Side-chain changes in a minibinder against a plant helicase domain

The target is a helicase ATP-binding domain-containing protein from Mesangiospermae.

Target sequence: MPAFIGLSFVSALMENQVSALKDKGIPAEFLSSSQTSQVRKQIYEDLESVKPSLRLLYVTPELIDTIGFKSRLVKLHSRGLLNLITIDEAHCISSWGHDFRPSYRKLSTLRSHLPNIPVLALTATAAPKVQNDIIGSLSLESPLVLKSSFNRPNIYYEGQI

Starting minibinder sequence: MSKRERAARAALPFFGREGEETAFFARPRDPDGDPSRTIEVDPERSEDALEDFWRPFREYFAD

In silico complex, binder last:
Amino acid sequence: MPAFIGLSFVSALMENQVSALKDKGIPAEFLSSSQTSQVRKQIYEDLESVKPSLRLLYVTPELIDTIGFKSRLVKLHSRGLLNLITIDEAHCISSWGHDFRPSYRKLSTLRSHLPNIPVLALTATAAPKVQNDIIGSLSLESPLVLKSSFNRPNIYYEGQI
Amino acid sequence: MSKRERAARAALPFFGREGEETAFFARPRDPDGDPSRTIEVDPERSEDALEDFWRPFREYFAD
């Protein structure tokens, strides 16, 4: 079975979220500037191995500006190992919103290097101009739009058989 | 519910924040890509939390 890695772009609280996933037995890690270079190197070495152990990787969008990060993602993609991209606080992409962040806008350029991967974009802010900017910036063709709550057990079972 | 919707809803507990969120989910077209890429996960072994996470995506990619 090929490795299946989900990548999530998040701005905060990655350590708690990663710890909770590890408690459930899910191989998850984060990359941030708060880690030592040795810890980051160990994560990159796992991703470059023949059979990576990681399944979920949480990163800050600012990593896009680093020389090595884009090339590693492109390599994961070319190996068929990158199967989901999630962008949390996706409203930060939009200059129409109150929380515009240039590092988030750069995620749109990353998308051209990572074709044919499902994208999940999430925001608590849903103003129509911001929604349209998210869809356009991420090149989401005919996206499914959902309103949902994290951690509700019945989210997994909506439409149960 | 479509396979696409099932995959999006299955991912939300792992990536969403607590509270209400609007989610946008799509598989953008690959202008130069190979549509034959697949994810192989055995759904009959679903007691593994990792298997439960990826099963809906395998069904979605099979379309």

All structures here are modeled, and every effect on binding is a computed estimate that has not been tested at the bench.

The first design makes L50F in the binder's second helix. The starting binder has no reliable placement on the target, so Leu50 has no contacts to describe. L50F is predicted to leave it about as good a binder as before. The placement stays uncertain, and the mutation is not kept.

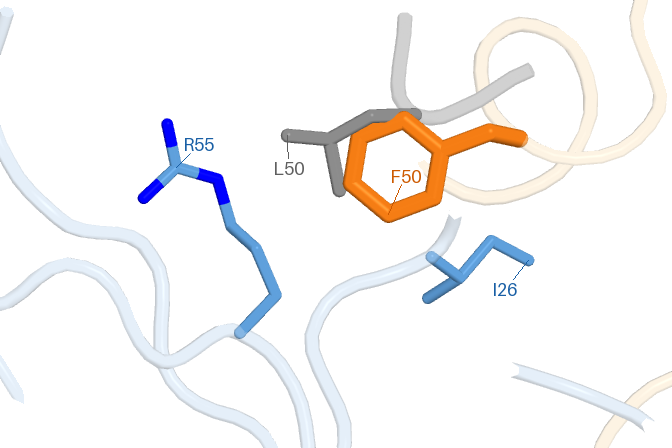
L50F near target Ile26 and Arg55, with the old side chain in gray, the new one in orange and target residues in blue. Dashes in these pictures mark polar contacts in a single prediction; the text counts only contacts that most of the models share.

Design 2 makes P43V in a binder loop, again with no dependable contacts for the old residue. Predicted recognition of the target is greatly improved. The binder now settles into a defined position, where Val43 forms a backbone-to-backbone hydrogen bond with target Ser149 and rests against target Phe150. Proline has no amide hydrogen and restricts the backbone, whereas valine favors an extended chain, so the swap probably lets this segment pair with the target. P43V becomes the best design so far.

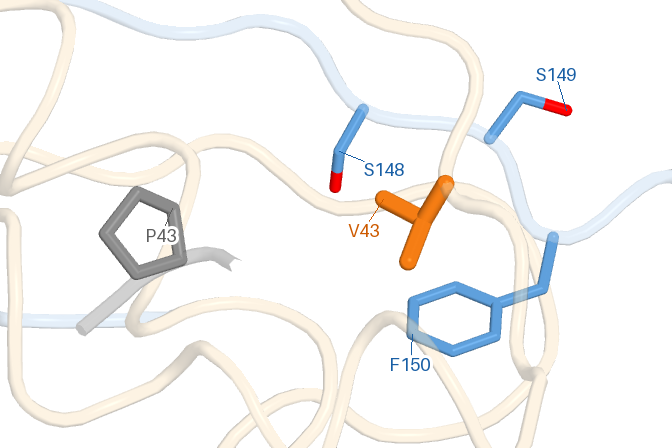
P43V with target Ser148, Ser149 and Phe150, the old binder overlaid on the new pose.

Design 3 adds F61L in the second helix, where Phe61 touches target Phe4, Asn83 and Pro118. Computed binding increases. Leu61 touches the same residues, so the contacts alone don't explain the gain, though a smaller side chain may fit among them more easily. P43V/F61L is carried forward.

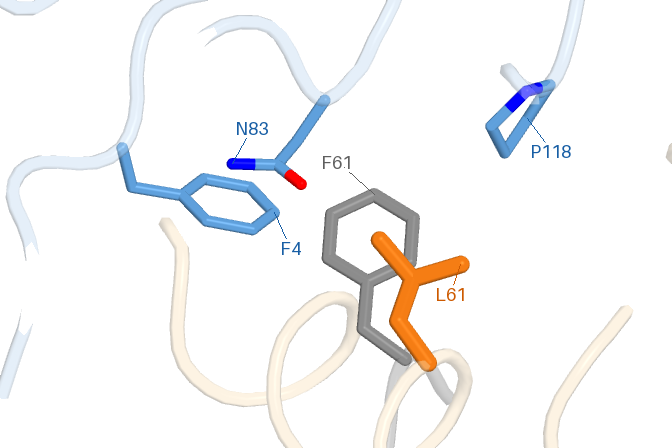
F61L with target Phe4, Asn83 and Pro118.

Design 4 tries L61W, replacing the leucine that lies against target Phe4, Asn83 and Pro118. The predicted effect on binding is negative. Trp61 keeps Asn83 and Pro118 but loses Phe4, and other contacts come and go across the interface. With leucine ahead of both phenylalanine and tryptophan, this spot seems to prefer a medium aliphatic group to a ring. Leu61 stays.

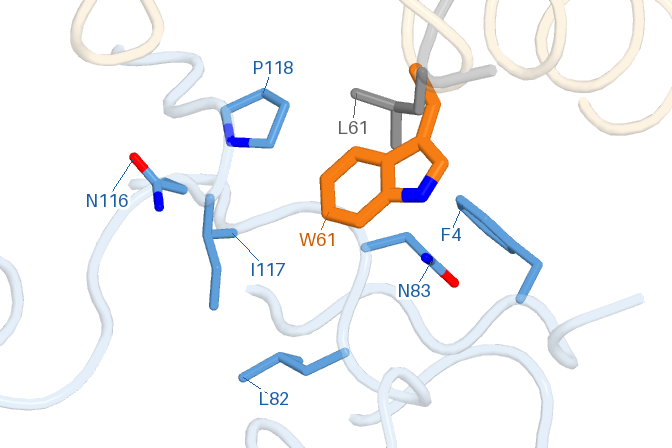
L61W with target Phe4, Asn83, Pro118 and their neighbors.

Design 5 makes F14N in the first helix. Phe14 sits against target Leu21, Ile26 and Leu56, and its backbone hydrogen bonds to target Tyr58. The prediction is a large loss of affinity, and the binder can no longer be placed reliably. A small polar amide probably cannot cover this greasy patch as the ring does, so Phe14 is retained.

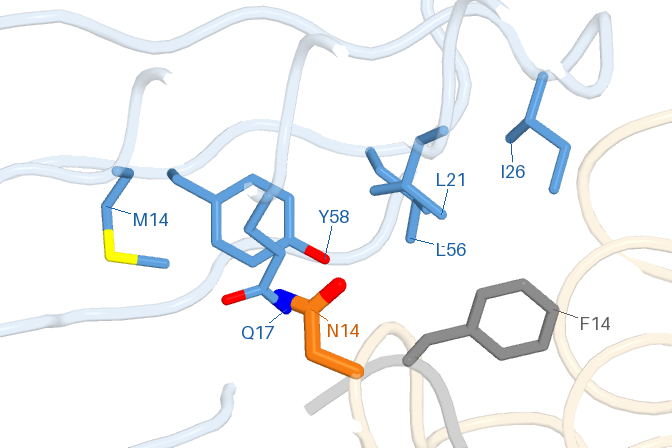
F14N overlaid on the earlier design's pose, with target residues including Leu21, Ile26, Leu56 and Tyr58.

Design 6 makes D42L in the binder's second strand, where Asp42 only grazes target Ser149. This leaves a much weaker predicted binder and is dropped. Leu42 contacts target Pro2, while binder Glu21 loses its contact with target Leu122 and a backbone hydrogen bond to target Ser148. Aspartate often stabilizes the turn out of a strand, so it may be shaping the neighboring loop, but the contacts don't settle that.

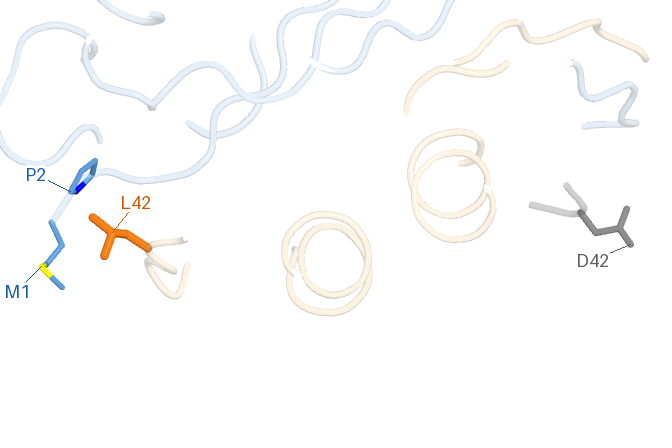
D42L with target Met1 and Pro2, the old binder overlaid on the new pose.

Design 7 makes F15R in the first helix. Phe15 lies on the target's sheet, touching Ser8, Leu56, Tyr58, Leu84, Thr86 and Leu120. Modeled recognition is far poorer than in the best design so far, and no trustworthy binding position remains. The likely cause is the cost of burying a charge on a largely nonpolar surface.

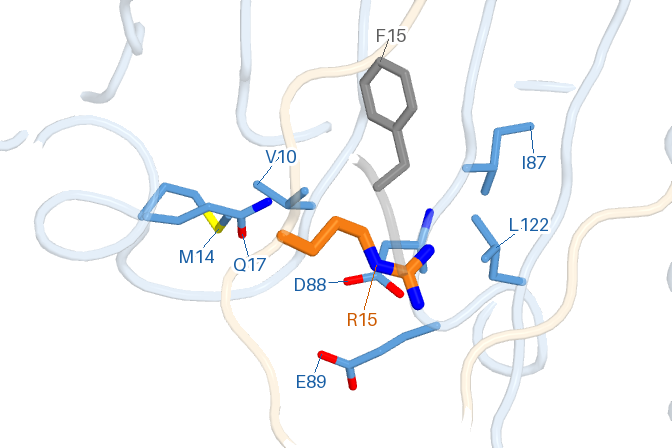
F15R overlaid on the earlier design's pose, with target residues including Asp88, Glu89 and Leu122.

Design 8 makes R45P in a loop, where Arg45 leans on target Phe150. Computed binding hardly changes. Pro45 touches target Pro153 instead, which may simply trade one peripheral contact for another. The mutation is not kept.

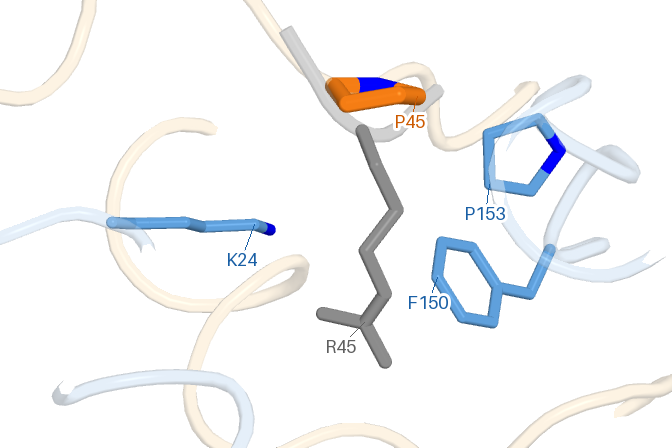
R45P with target Lys24, Phe150 and Pro153.

Design 9 makes E47A in the same loop, at a glutamate with no lasting target contact. The expected effect on binding is neutral. Ala47 just brushes target Lys24, and binder Gly19 and Glu21 lose contacts with target Phe150 and Leu122, respectively, at no evident cost. The glutamate seems to contribute little, and it is left in place.

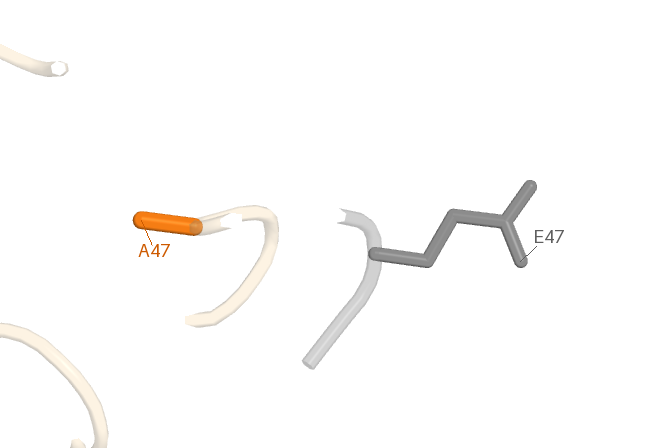
E47A, the old binder overlaid on the new pose, with no target residue near enough to draw.

Design 10 makes E44P, at another loop glutamate that has no consistent partner on the target in this model. Predicted affinity is about level. Pro44 finds no partner either, and the loop apparently accepts the stiffer backbone. P43V/F61L remains the best design so far.

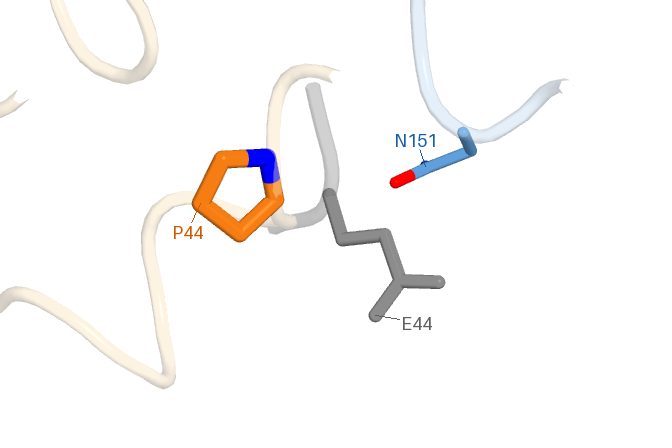
E44P with target Asn151.

Design 11 makes F15Y, adding a hydroxyl to the ring that covers target Leu56, Leu84, Leu120 and their sheet neighbors. The result is a far weaker predicted binder, with no well-defined position on the target. Presumably the site has neither room nor a suitably placed hydrogen bond partner for the hydroxyl. As with arginine, a polar group appears unwelcome here.

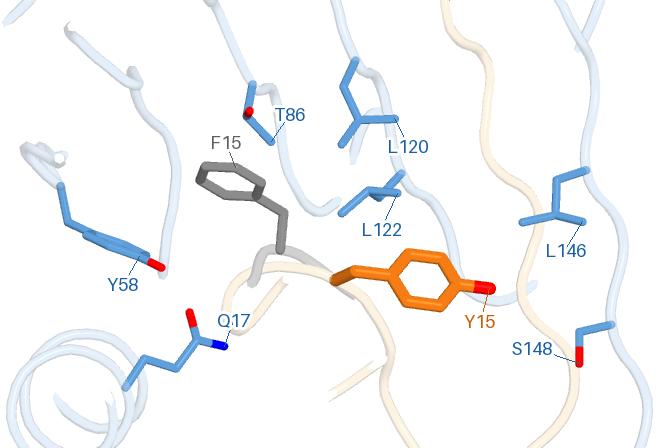
F15Y with target residues including Tyr58, Thr86, Leu120 and Leu122.

Design 12 makes L50F on the P43V/F61L background, where Leu50 touches target Ile26. Predicted recognition improves over the best design so far. Phe50 reaches target Leu56 as well as Ile26, probably covering more of the hydrophobic patch it shares with binder Phe14. Contacts also shift elsewhere: binder Phe25, for example, picks up target Leu144 as binder Glu5 lets go of it. The same mutation was neutral in the first design, which suggests that extra packing only pays once the binder has a settled position. P43V/L50F/F61L is carried forward.

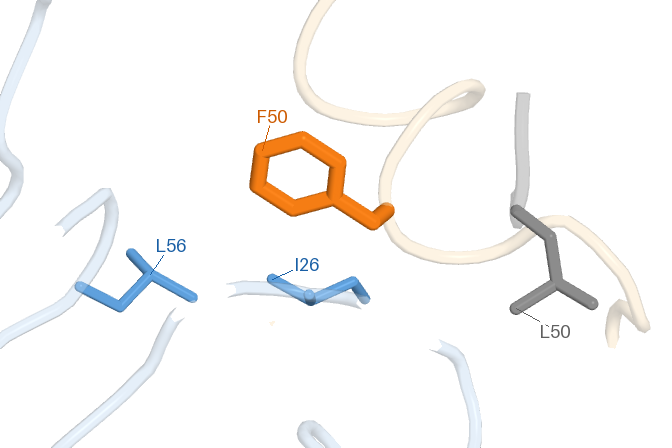
L50F with target Ile26 and Leu56, the old binder overlaid on the new pose.

Design 13 makes E21T in the binder's first strand. Glu21 touches target Thr123, hydrogen bonds through its backbone to target Ser148, and sits near the like charge of target Asp88. There is essentially no change in computed binding. Thr21 keeps the backbone bonds, removes the close approach of negative charges and touches target Leu122. The backbone pairing may matter more here than the side chain, and the mutation is not adopted.

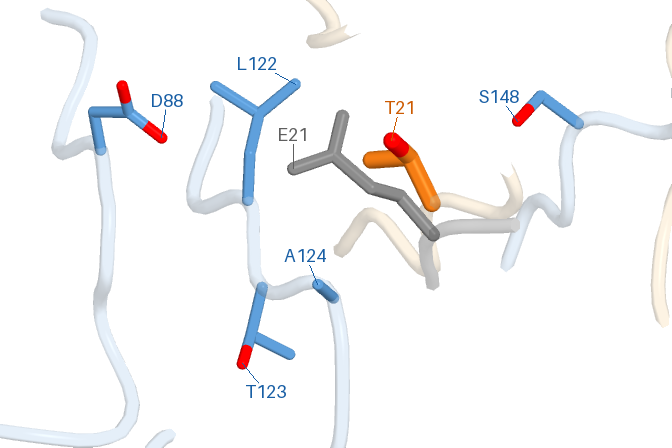
E21T with target Asp88, Leu122, Thr123, Ala124 and Ser148.

Design 14 makes F53Y in the second helix, where Phe53 rests on target Leu84. The predicted effect is strongly negative. Tyr53 holds no stable contact with the target, and although some contacts appear elsewhere, binder Phe15 loses target Leu120 and binder Phe25 loses target Leu144. The hydroxyl is probably hard to bury, and displacing the ring may disturb the surrounding packing. Phe53 stays.

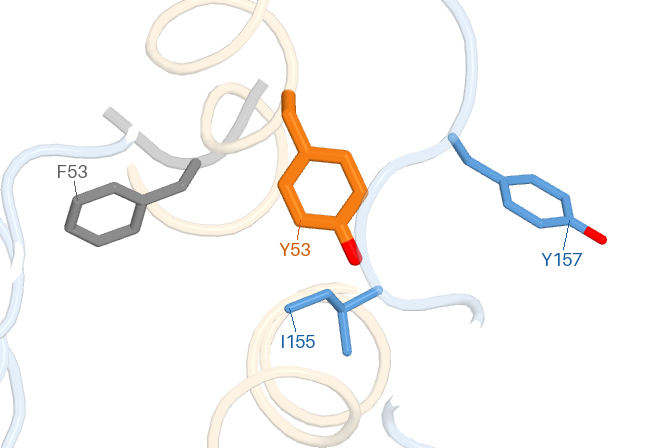
F53Y with target Ile155 and Tyr157, the old binder overlaid on the new pose.

Design 15 makes T22R in the first strand, where the Thr22 backbone pairs with that of target Thr123. Predicted affinity comes out about even. Arg22 keeps the pairing and lies along target Lys147, so any added packing may be offset by repulsion between positive charges. Nearby, binder Glu20 replaces Glu21 beside target Asp88. Thr22 is retained.

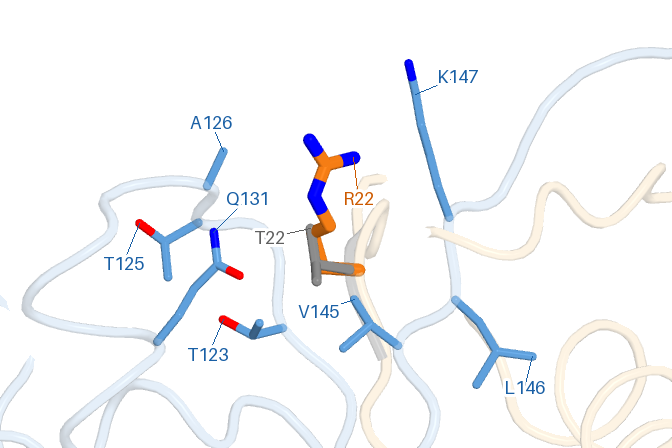
T22R with target residues including Thr123, Gln131, Val145 and Lys147.

Design 16 makes F15H. In the best design so far, Phe15 contacts target Leu56, Leu84, Thr86 and Leu120. Modeled recognition is much poorer in the variant. His15 makes no persistent contact, the binder shifts, and binder Ala23 comes away from target Leu122. Histidine is a ring too, but smaller and more polar, which fits the idea from arginine and tyrosine that this site wants a wholly nonpolar side chain.

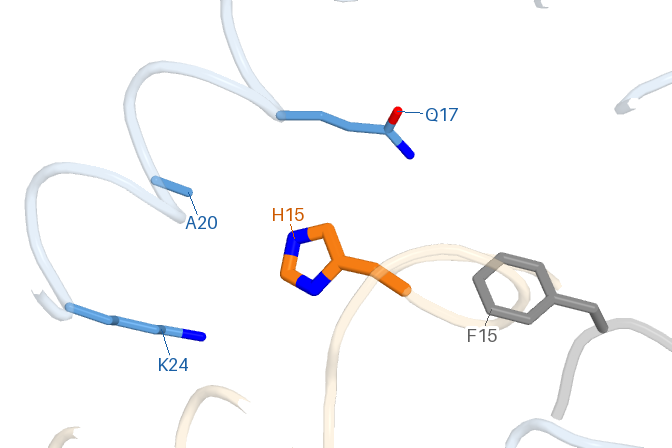
F15H with target Gln17, Ala20 and Lys24, the old binder overlaid on the new pose.

Design 17 makes A23L in the first strand. Ala23 touches target Leu122 and Leu146 and pairs with the backbone of Leu146. The mutation leaves a much weaker predicted binder and is dropped. Leu23 keeps the backbone bond, but its side chain now meets target Leu120 and Leu122, while binder Glu21, Phe24 and Phe25 lose packing against target Thr123, Pro143 and Leu144, respectively. The space is probably too tight for leucine, so even a hydrophobic addition disturbs how the strand sits.

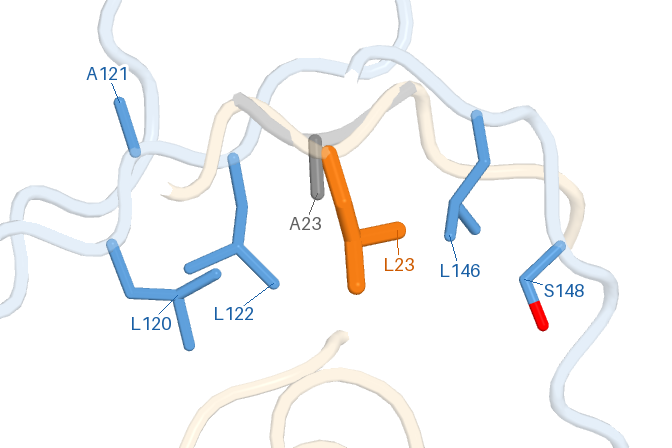
A23L with target Leu120, Ala121, Leu122, Leu146 and Ser148.

Design 18 makes E44D. In the model of the best design so far, this loop glutamate forms a salt bridge with target Arg152. The prediction is a loss of affinity. Asp44 has the same charge but no lasting target contact, probably because it is one methylene shorter. Some caution is due, since E44P was neutral on the earlier background, where the bridge was absent. The bridge's value may depend on context, or aspartate may also alter the loop. Glu44 stays.

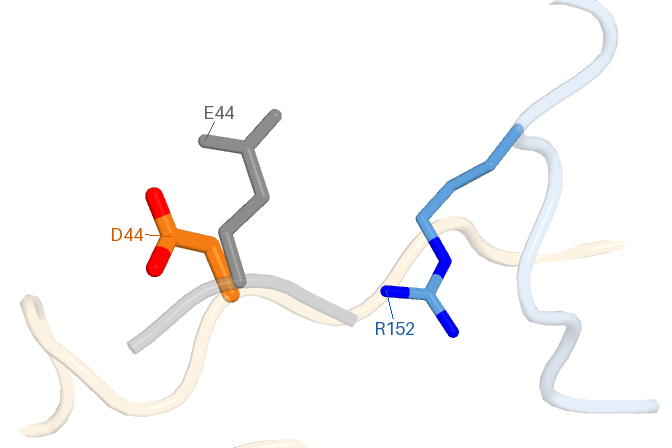
E44D with target Arg152.

The best design overall is design 12, P43V/L50F/F61L, which is predicted to bind far better than the start and has a confidently modeled interface.

Final sequence: MSKRERAARAALPFFGREGEETAFFARPRDPDGDPSRTIEVDVERSEDAFEDFWRPFREYLAD

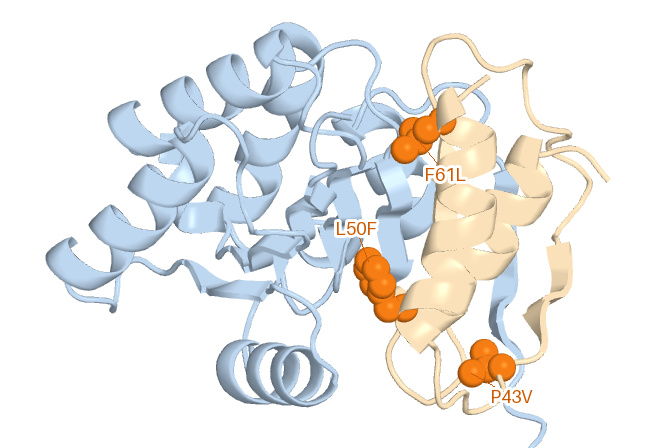
The whole final complex, with the target in pale blue, the binder in pale orange and the side chains that differ from the start as orange spheres.

For this target, the predictions favor a binder that pairs with the target's strands and covers the adjoining hydrophobic surface. Binder residues 21 to 26 make backbone hydrogen bonds with target Val119, Ala121 and Thr123 on one side and Leu144, Leu146 and Ser148 on the other. Binder Ile39, Val41 and Val43 continue the pairing along target Val145, Lys147 and Ser149. In these binder segments, the models favor a small alanine at 23, aspartate over leucine at 42, and a strand-friendly valine over proline at 43.

On the binder's helices, they favor phenylalanine at 14 and 50 for the patch around target Leu21, Ile26 and Leu56, phenylalanine at 15 and 53 for the sheet surface around target Leu84, and leucine over an aromatic ring at 61, near target Asn83. At binder position 44, glutamate is preferred to aspartate, probably for its reach to target Arg152. Binder positions 21, 22, 45 and 47 each tolerate the one substitution tried, with no clear gain. The main things to avoid, going by the predictions, are polar or charged groups at 14, 15 and 53, even a single added hydroxyl at the latter two, and extra bulk at 23.